# A nanobody against a Fusobacterium YopX family protein

The surface that the nanobody covered on this Fusobacterium YopX family protein comprised an aspartate-rich turn, a short helix with exposed nonpolar side chains, and a largely hydrophobic patch of strands and loops.

Target sequence: MKYRVWDKVKRRFADNIVLDKDGDLIEFYQGTSDWTYLTPGECVDRYLISMCSLCKDEREQYIYEGDLVRIDSERPLYTVTYEEGKFLLQNDENAVLHDLFEFYPFQLKKVGNIYQN

Starting nanobody: QVQLQESGGGLVQAGGSLRLSCAASERTSSIIKVGWFRQAPGREREFLAQINFSKNKIYYAESVKDRTTISRDNAKNTVYLEMNNLNADDTGIYFCAAYARNPFFVSNFYNYWGQGTQVTVSS

Folding the sequences together gives this model.
């Protein structure tokens, strides 16, 4: 399982936060073996989990839940969503929904994500 | 698959107490944790309490810990929130939320939310 954790307070992806099997977050302290479970308030209000699809875009970069992508260099942007084990490409303006796995990497261009704007 | 129903809201006098219920649908063995939140008009959602069944731990927000209790009734698939010494600042919509283990990975800290129940504290 591959994922990244967005820190809404620091506005960057965290490198010391780990998700456990129950969906709880663990914070590791740099340079030590010390760790702690984050409180529920910290988890809900501060951190967002972004699941990796294991698919790549045209530049060999992994595509994650919350990424913004273009298909075949066309202008519409699609948000990568994750529902019940499936990664989808969603554009609400056109009411269009694709299965991410329908596309080859050369067709996909990652252009941003919903976290960083 | 999991449906949550809050109840026990309404009008309460300042200094009084409330007891809210969060009833879960049929699959409580898959529920790992249940939390309570509230939201006053024009304010951000506020965490109040969580019970974690997997870790046997209870968490309270610092602002309410001295007058709040979260508990469960195993027989009824129900989690309760009790709060004493209410004041006008406790007015708002109270939500319960649950994390239920799913055969697919779930990217949310809570993957099910109730509709909310209004609590109004009169002075």
């Amino acid at each position: 399982m591959k994922y990244r954790v967005w820190d809404k307070v620091k506005r960057r992806f965290a490198d010391n936060i780990v998700l456990d099997k129950d969906g709880d977050l663990i914070e590791f302290y740099q340079g030590t073996s010390d760790w702690t479970y984050l409180t529920p308030g910290e988890c809900v209000d501060r951190y967002l989990i972004s699941m990796c699809s294991l698919c790549k875009d045209e530049r060999e970069q992994y595509i994650y839940e919350g990424d913004l992508v273009r298909i075949d260099s066309e202008r519409p942007l699609y948000t990568v969503t994750y529902e019940e084990g499936k990664f989808l490409l969603q554009n609400d303006e056109n009411a269009v929904l694709h299965d991410l796995f329908e596309f080859y990497p050369f067709q996909l261009k990652k252009v941003g994500n919903i976290y960083q704007n | 698959q999991v449906q949550l129903q809050e109840s026990g809201g309404g009008l309460v006098q300042a200094g009084g107490s409330l007891r809210l219920s969060c009833a879960a649908s049929e699959r409580t063995s898959s529920i790992i944790k249940v939390g309570w939140f509230r939201q006053a008009p024009g304010r951000e959602r506020e965490f109040l309490a969580q019970i974690n069944f997997s870790k046997n731990k209870i968490y309270y927000a610092e602002s309410v810990k001295d007058r709040t209790t979260i508990s469960r009734d195993n027989a009824k698939n129900t989690v309760y929130l009790e709060m004493n010494n209410l004041n006008a600042d406790d007015t708002g919509i109270y939500f319960c939320a649950a994390y239920a283990r799913n055969p697919f990975f779930v990217s949310n800290f809570y993957n099910y939310w109730g509709q909310g129940t209004q609590v109004t504290v009169s002075s």

Binding was never measured, and every structure and outcome here was computed. Numbering runs sequentially along each chain rather than by an antibody scheme, and residues belong to the binder unless marked as the target's.

## The acidic turn

In trial 1, the likely effect of Asn52Ser was stronger predicted binding. In CDR2, Asn52 had hydrogen-bonded to target Asp24, whereas serine found no steady partner, and Lys33 lost a hydrogen bond to the target's backbone. These losses did not explain the gain. The swap entered the parent sequence, the running best on which each trial was built.

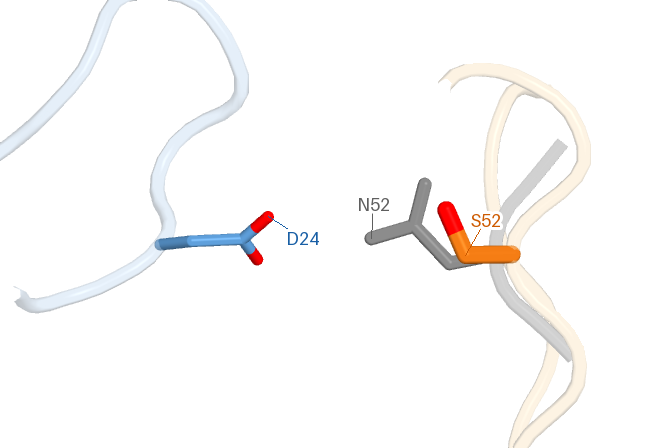
Asn52Ser beside target Asp24, with the old side chain gray, the new one orange and the target's residues blue. Dashes in these pictures mark polar contacts in a single prediction; the discussion ignores those that don't recur across predictions.

The Tyr99Asn variant of trial 2 was predicted to bind worse. The CDR3 tyrosine had rested against target Asp22, which the shorter asparagine scarcely reached, suggesting that the ring's reach mattered.

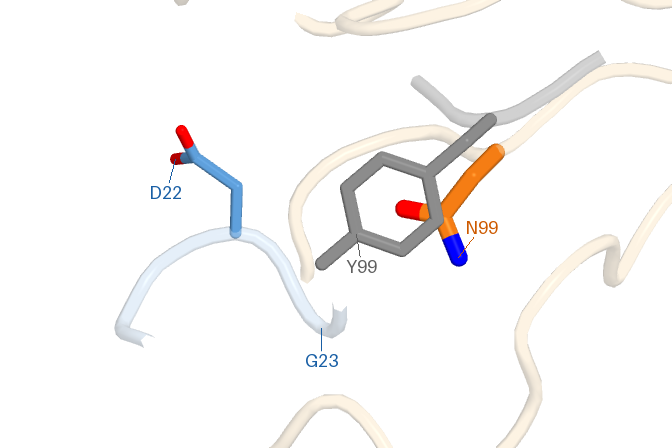
Tyr99Asn near target Asp22 and Gly23.

## The hydrophobic patch and the helix

Predicted binding after Ile32Thr, Tyr59Phe, Phe105Pro and Ser107Arg in trial 3: improved. Arg107 replaced serine's hydrogen bond to target Glu65 with a salt bridge, and its long side chain reached target Tyr82. Phe59 added target Thr39, Thr32 stayed against target Asp22, and Pro105 kept only target Met1. No single swap could be credited, and all four joined the parent sequence.

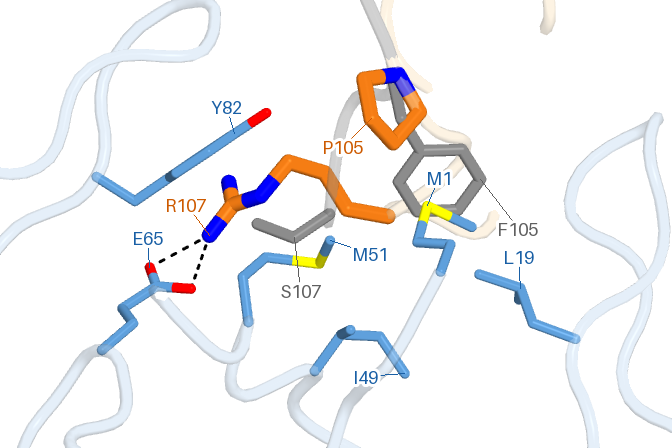
Ser107Arg and Phe105Pro among target Met1, Met51, Glu65 and Tyr82.

Summed up briefly, the prediction for Phe59Leu with Arg101Asn in trial 4 was far worse. Leu59 held target Pro40 but lost target Thr39. Neutral Asn101 gave up the salt bridge to target Asp22, which may have outweighed any relief from repulsion by target Lys21.

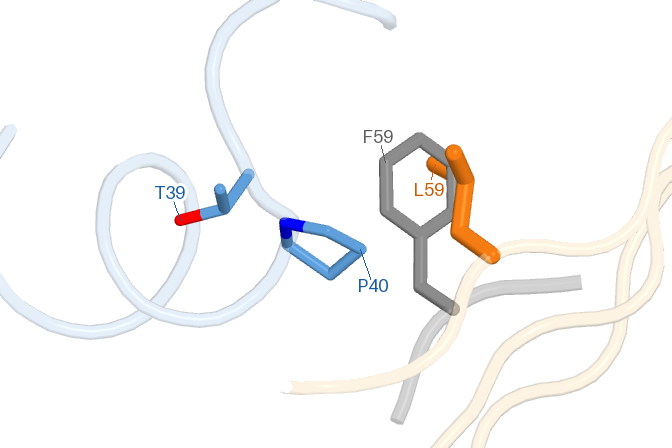
Phe59Leu beside target Thr39 and Pro40.

Comment on trial 5, with Thr32Trp, Arg101Gln, Val106Ala and Phe109Leu: seemed to hurt predicted binding badly. The pose shifted, Gln101 lacked the salt bridge, and Trp32 and Ala106 only grazed the target. Leu109 lost the aromatic ring's contacts with target Asp24, Pro40 and Val44. The blame could not be divided.

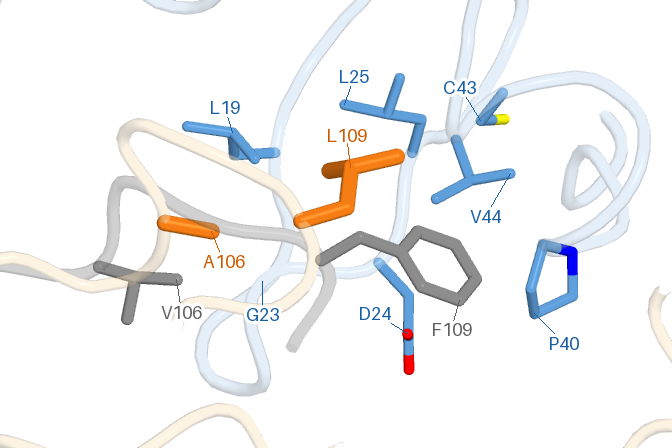
Phe109Leu and Val106Ala near target Leu19, Leu25, Pro40, Cys43 and Val44.

The likely effect of Val106Pro in trial 6 was neither stronger nor weaker modelled binding. Proline, similarly small and nonpolar, lay against target Leu19 and Lys21 as valine had. The parent sequence stayed as it was.

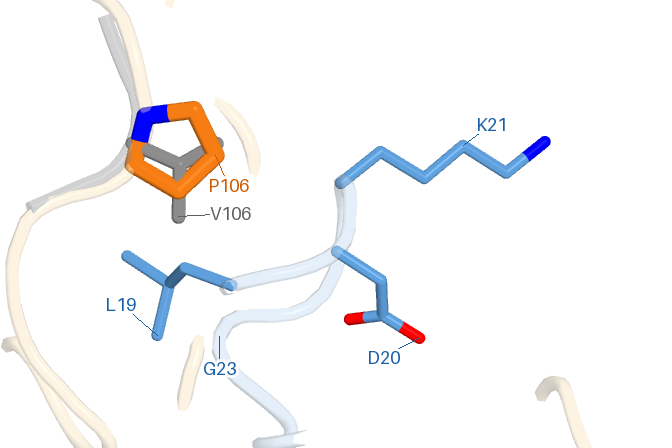
Val106Pro beside target Leu19 and Lys21.

The trial 7 variant, with Lys55Arg, Arg101Tyr, Phe109Asn and Tyr110Glu, was predicted to bind far worse. It could not be placed reliably, so its contacts were unknown. Plausibly, polar replacements for the two rings on target Val44 suited the helix poorly, and removing Arg101's charge added to the cost.

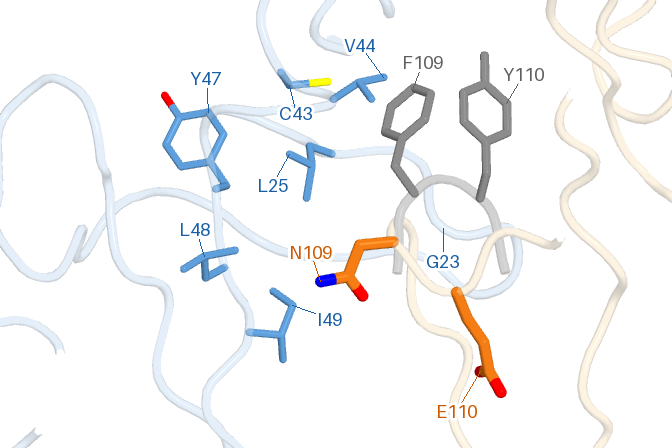
Phe109Asn and Tyr110Glu, laid onto the parent's pose, near target Leu25, Cys43 and Val44.

## The CDR2 edge and the CDR3 loop

Predicted binding after Lys57Ile in trial 8: reduced. Lys57 had no steady partner, while isoleucine settled against target Tyr37, so the contacts did not explain the decline. Removing a positive charge near an acidic surface was one possible cause.

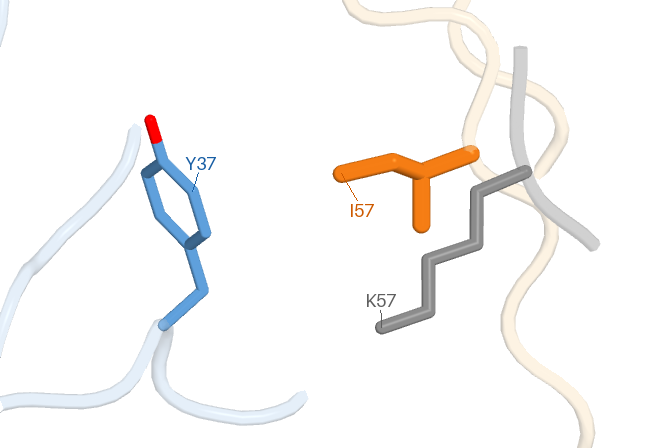
Lys57Ile beside target Tyr37.

In short, Lys55Arg with Arg107Tyr in trial 9 was computed to be far worse. Arg55, though still positive, lost lysine's salt bridges to target Asp20, Asp22 and Asp24. Tyr107 kept only target Ile49 and lost the bridge to target Glu65. Either loss of charge pairing could have contributed.

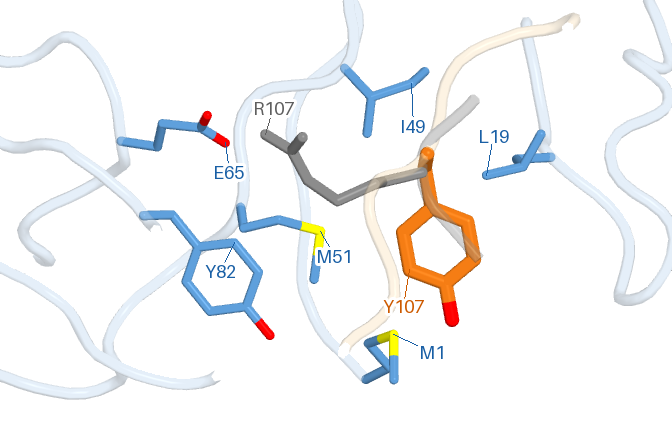
Arg107Tyr among target Ile49, Met51, Glu65 and Tyr82.

Comment on Phe59Tyr with Asn108Pro in trial 10: seemed to hurt modelled binding. Pro108 nestled against target Leu25, Tyr47 and Ile49, whereas asparagine had made only glancing contact. However, Tyr59 left target Pro40, and Val106 left target Leu19 and Lys21, so the new packing apparently came at a price.

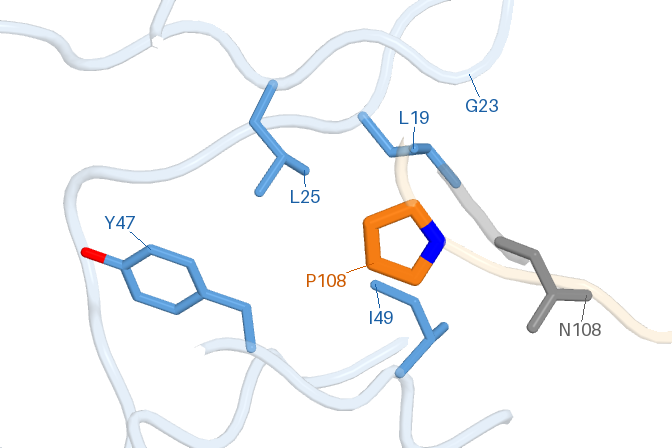
Asn108Pro near target Leu25, Tyr47 and Ile49.

## Across the helix, turn and patch

The likely effect of Gln50Ser in trial 11 was much weaker predicted binding. Glutamine had lain against target Pro40, which serine hardly touched, and Val106 again lost its packing. Position 50 appeared to need length to reach the helix.

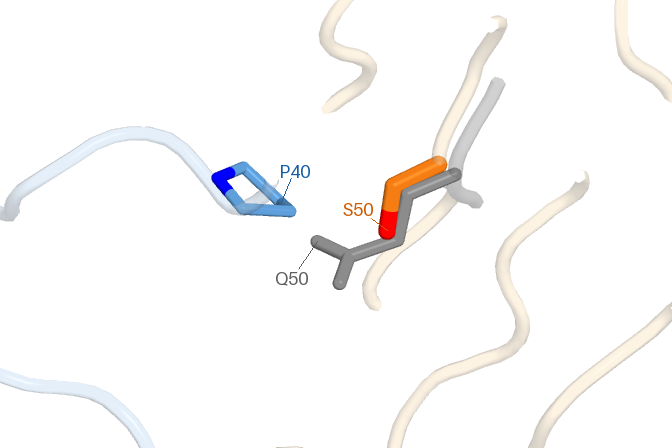
Gln50Ser beside target Pro40.

The Tyr99Trp variant of trial 12 was expected to bind far worse. Tryptophan kept target Asp22 and Gly23 and added target Leu19, but Phe47 came off target Gly41 and Pro105 off target Met1. The larger ring may have unsettled the rest of the interface.

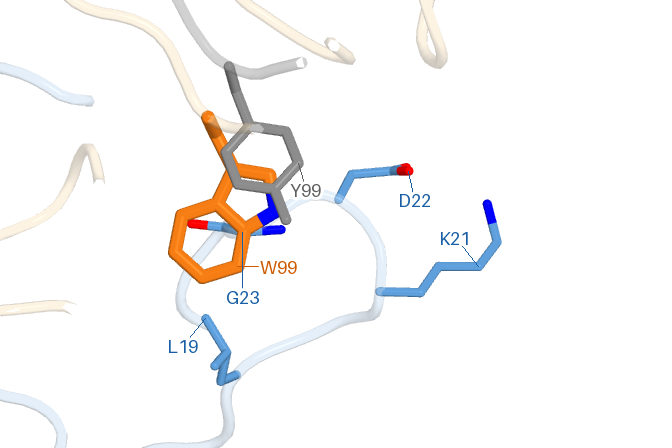
Tyr99Trp near target Leu19, Asp22 and Gly23.

Computed binding after Tyr99Phe and Arg107Lys in trial 13: reduced. Both conservative swaps preserved their contacts, including the salt bridge to target Glu65, although Val106 lost target Leu19 and Lys21. The contacts at the swapped positions offered no clear explanation.

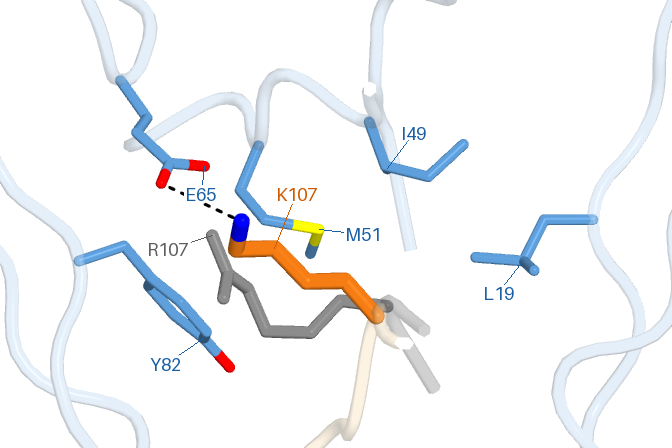
Arg107Lys among target Ile49, Met51, Glu65 and Tyr82.

In a word, the prediction for Phe59Leu, Pro105Asn, Arg107Asn and Phe109Tyr in trial 14 was worse. Tyr109 gained a hydrogen bond to target Asp24, but Asn107 traded the salt bridge for hydrogen bonds, Asn105 lost target Met1 and Leu59 lost target Thr39. The new polar contacts apparently did not compensate.

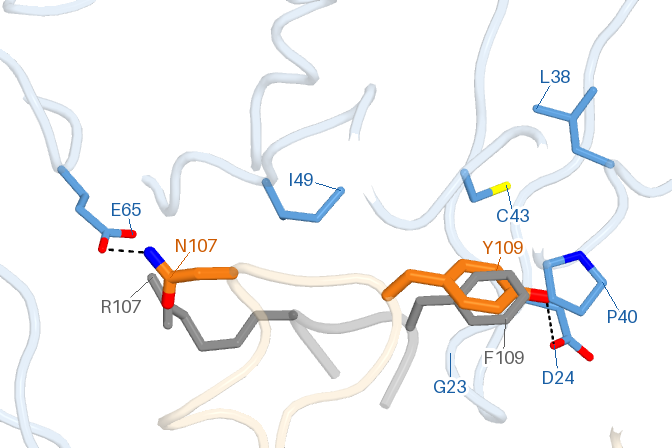
Phe109Tyr and Arg107Asn near target Asp24, Pro40, Ile49 and Glu65.

Comment on Phe59His with Tyr99Thr in trial 15: seemed to hurt predicted binding greatly. His59 retained only target Pro40, while Thr99 lost target Gly23 and merely brushed target Asp22. This echoed the short side chain in trial 2, although histidine could have shared the blame.

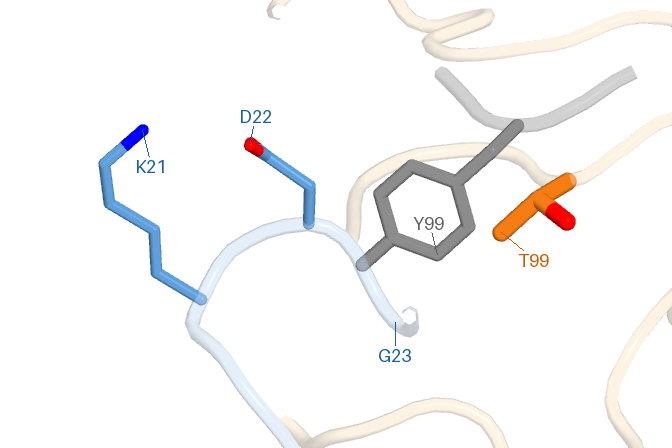
Tyr99Thr near target Lys21, Asp22 and Gly23.

## The rims of the turn and the patch

The likely effect of Ser54Tyr with Val106Pro in trial 16 was much stronger predicted binding. Ser54 had hydrogen-bonded to target Asp22; Tyr54 did so through its backbone and also leaned on target Lys21, whose long aliphatic stem suits a ring. The pose shifted, Pro106 was left skimming target Ile49, and Lys55 lost its bridges to target Asp20 and Asp22. Because Val106Pro alone had been neutral, tyrosine was the likelier cause, perhaps with help from proline. Both entered the parent sequence.

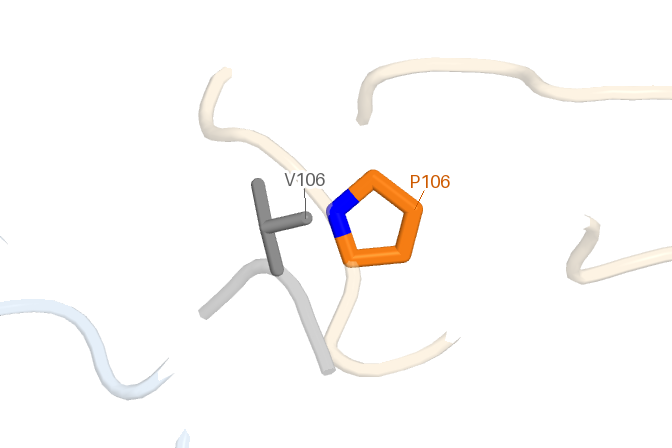
Val106Pro, with the old binder laid onto the new pose and no target residue close enough to draw.

The Arg107Val variant of trial 17 was predicted to bind about equally. Valine lost the salt bridge to target Glu65 and the contacts with target Tyr115, but kept the packing against target Leu48 and the backbone hydrogen bond with target Ile49. In this pose the charge seemed dispensable. The parent sequence retained arginine.

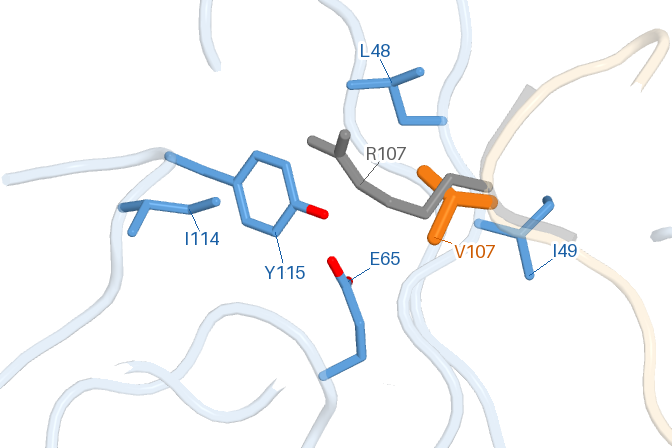
Arg107Val among target Leu48, Ile49, Glu65 and Tyr115.

Predicted binding after Ser52Ile in trial 18: sharply reduced. In the parent's pose, Ser52 now touched target Asp22 and hydrogen-bonded to target Asp24. The variant had no dependable placement, but a branched hydrocarbon would plausibly fit poorly between those carboxylates.

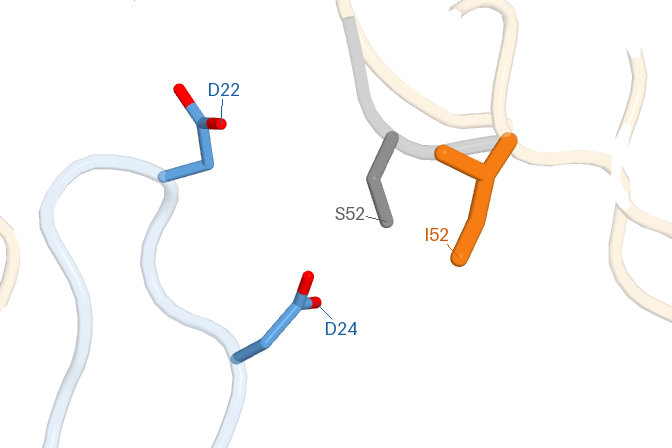
Ser52Ile beside target Asp22 and Asp24.

Put briefly, the prediction for Tyr54Glu with Phe104Leu in trial 19 was far worse. Glu54 lost target Lys21 and brought negative charge near target Asp22, while Leu104 lost the ring's hold on target Met51, Tyr82 and Phe87. The pose shifted, and renewed salt bridges from Lys55 apparently could not compensate. Either swap could have been responsible.

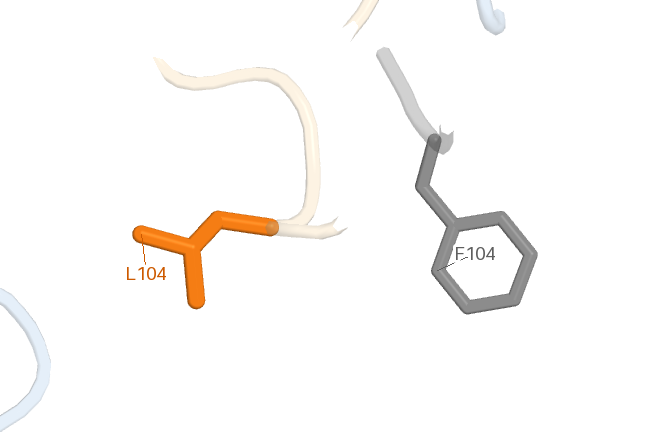
Phe104Leu, with the old binder laid onto the new pose and no target residue near enough to show.

## The whole interface

The best design came from trial 16 and was predicted to bind far better than the start, with a confidently modelled interface. It carried Ile32Thr, Asn52Ser, Ser54Tyr, Tyr59Phe, Phe105Pro, Val106Pro and Ser107Arg.

Final sequence: QVQLQESGGGLVQAGGSLRLSCAASERTSSITKVGWFRQAPGREREFLAQISFYKNKIFYAESVKDRTTISRDNAKNTVYLEMNNLNADDTGIYFCAAYARNPFPPRNFYNYWGQGTQVTVSS

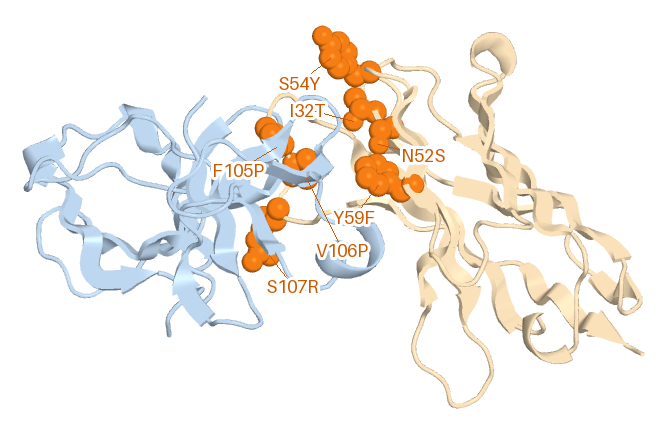
The final complex, with the target pale blue, the binder pale orange and side chains that differ from the start as orange spheres.

At the target's acidic turn, the predictions favored a small polar residue at 52 and tyrosines at 54 and 99, with Lys33 and Lys57 supplying salt bridges in the final pose. At the helix, they favored the reach of Gln50 amid an aromatic cover that included Phe59, Phe109 and Tyr110. Phe104 and Pro105 occupied the hydrophobic patch, while 107 accepted arginine or valine, both hydrogen-bonded through the backbone.

The predictions argued against shortening 50, placing a bulky hydrophobe at 52, trading Lys57 for a nonpolar residue, and shrinking or enlarging the side chain at 99. On the weaker evidence of combined swaps, they also favored keeping Arg101 and the rings at 104 and 109, and keeping negative charge away from the turn.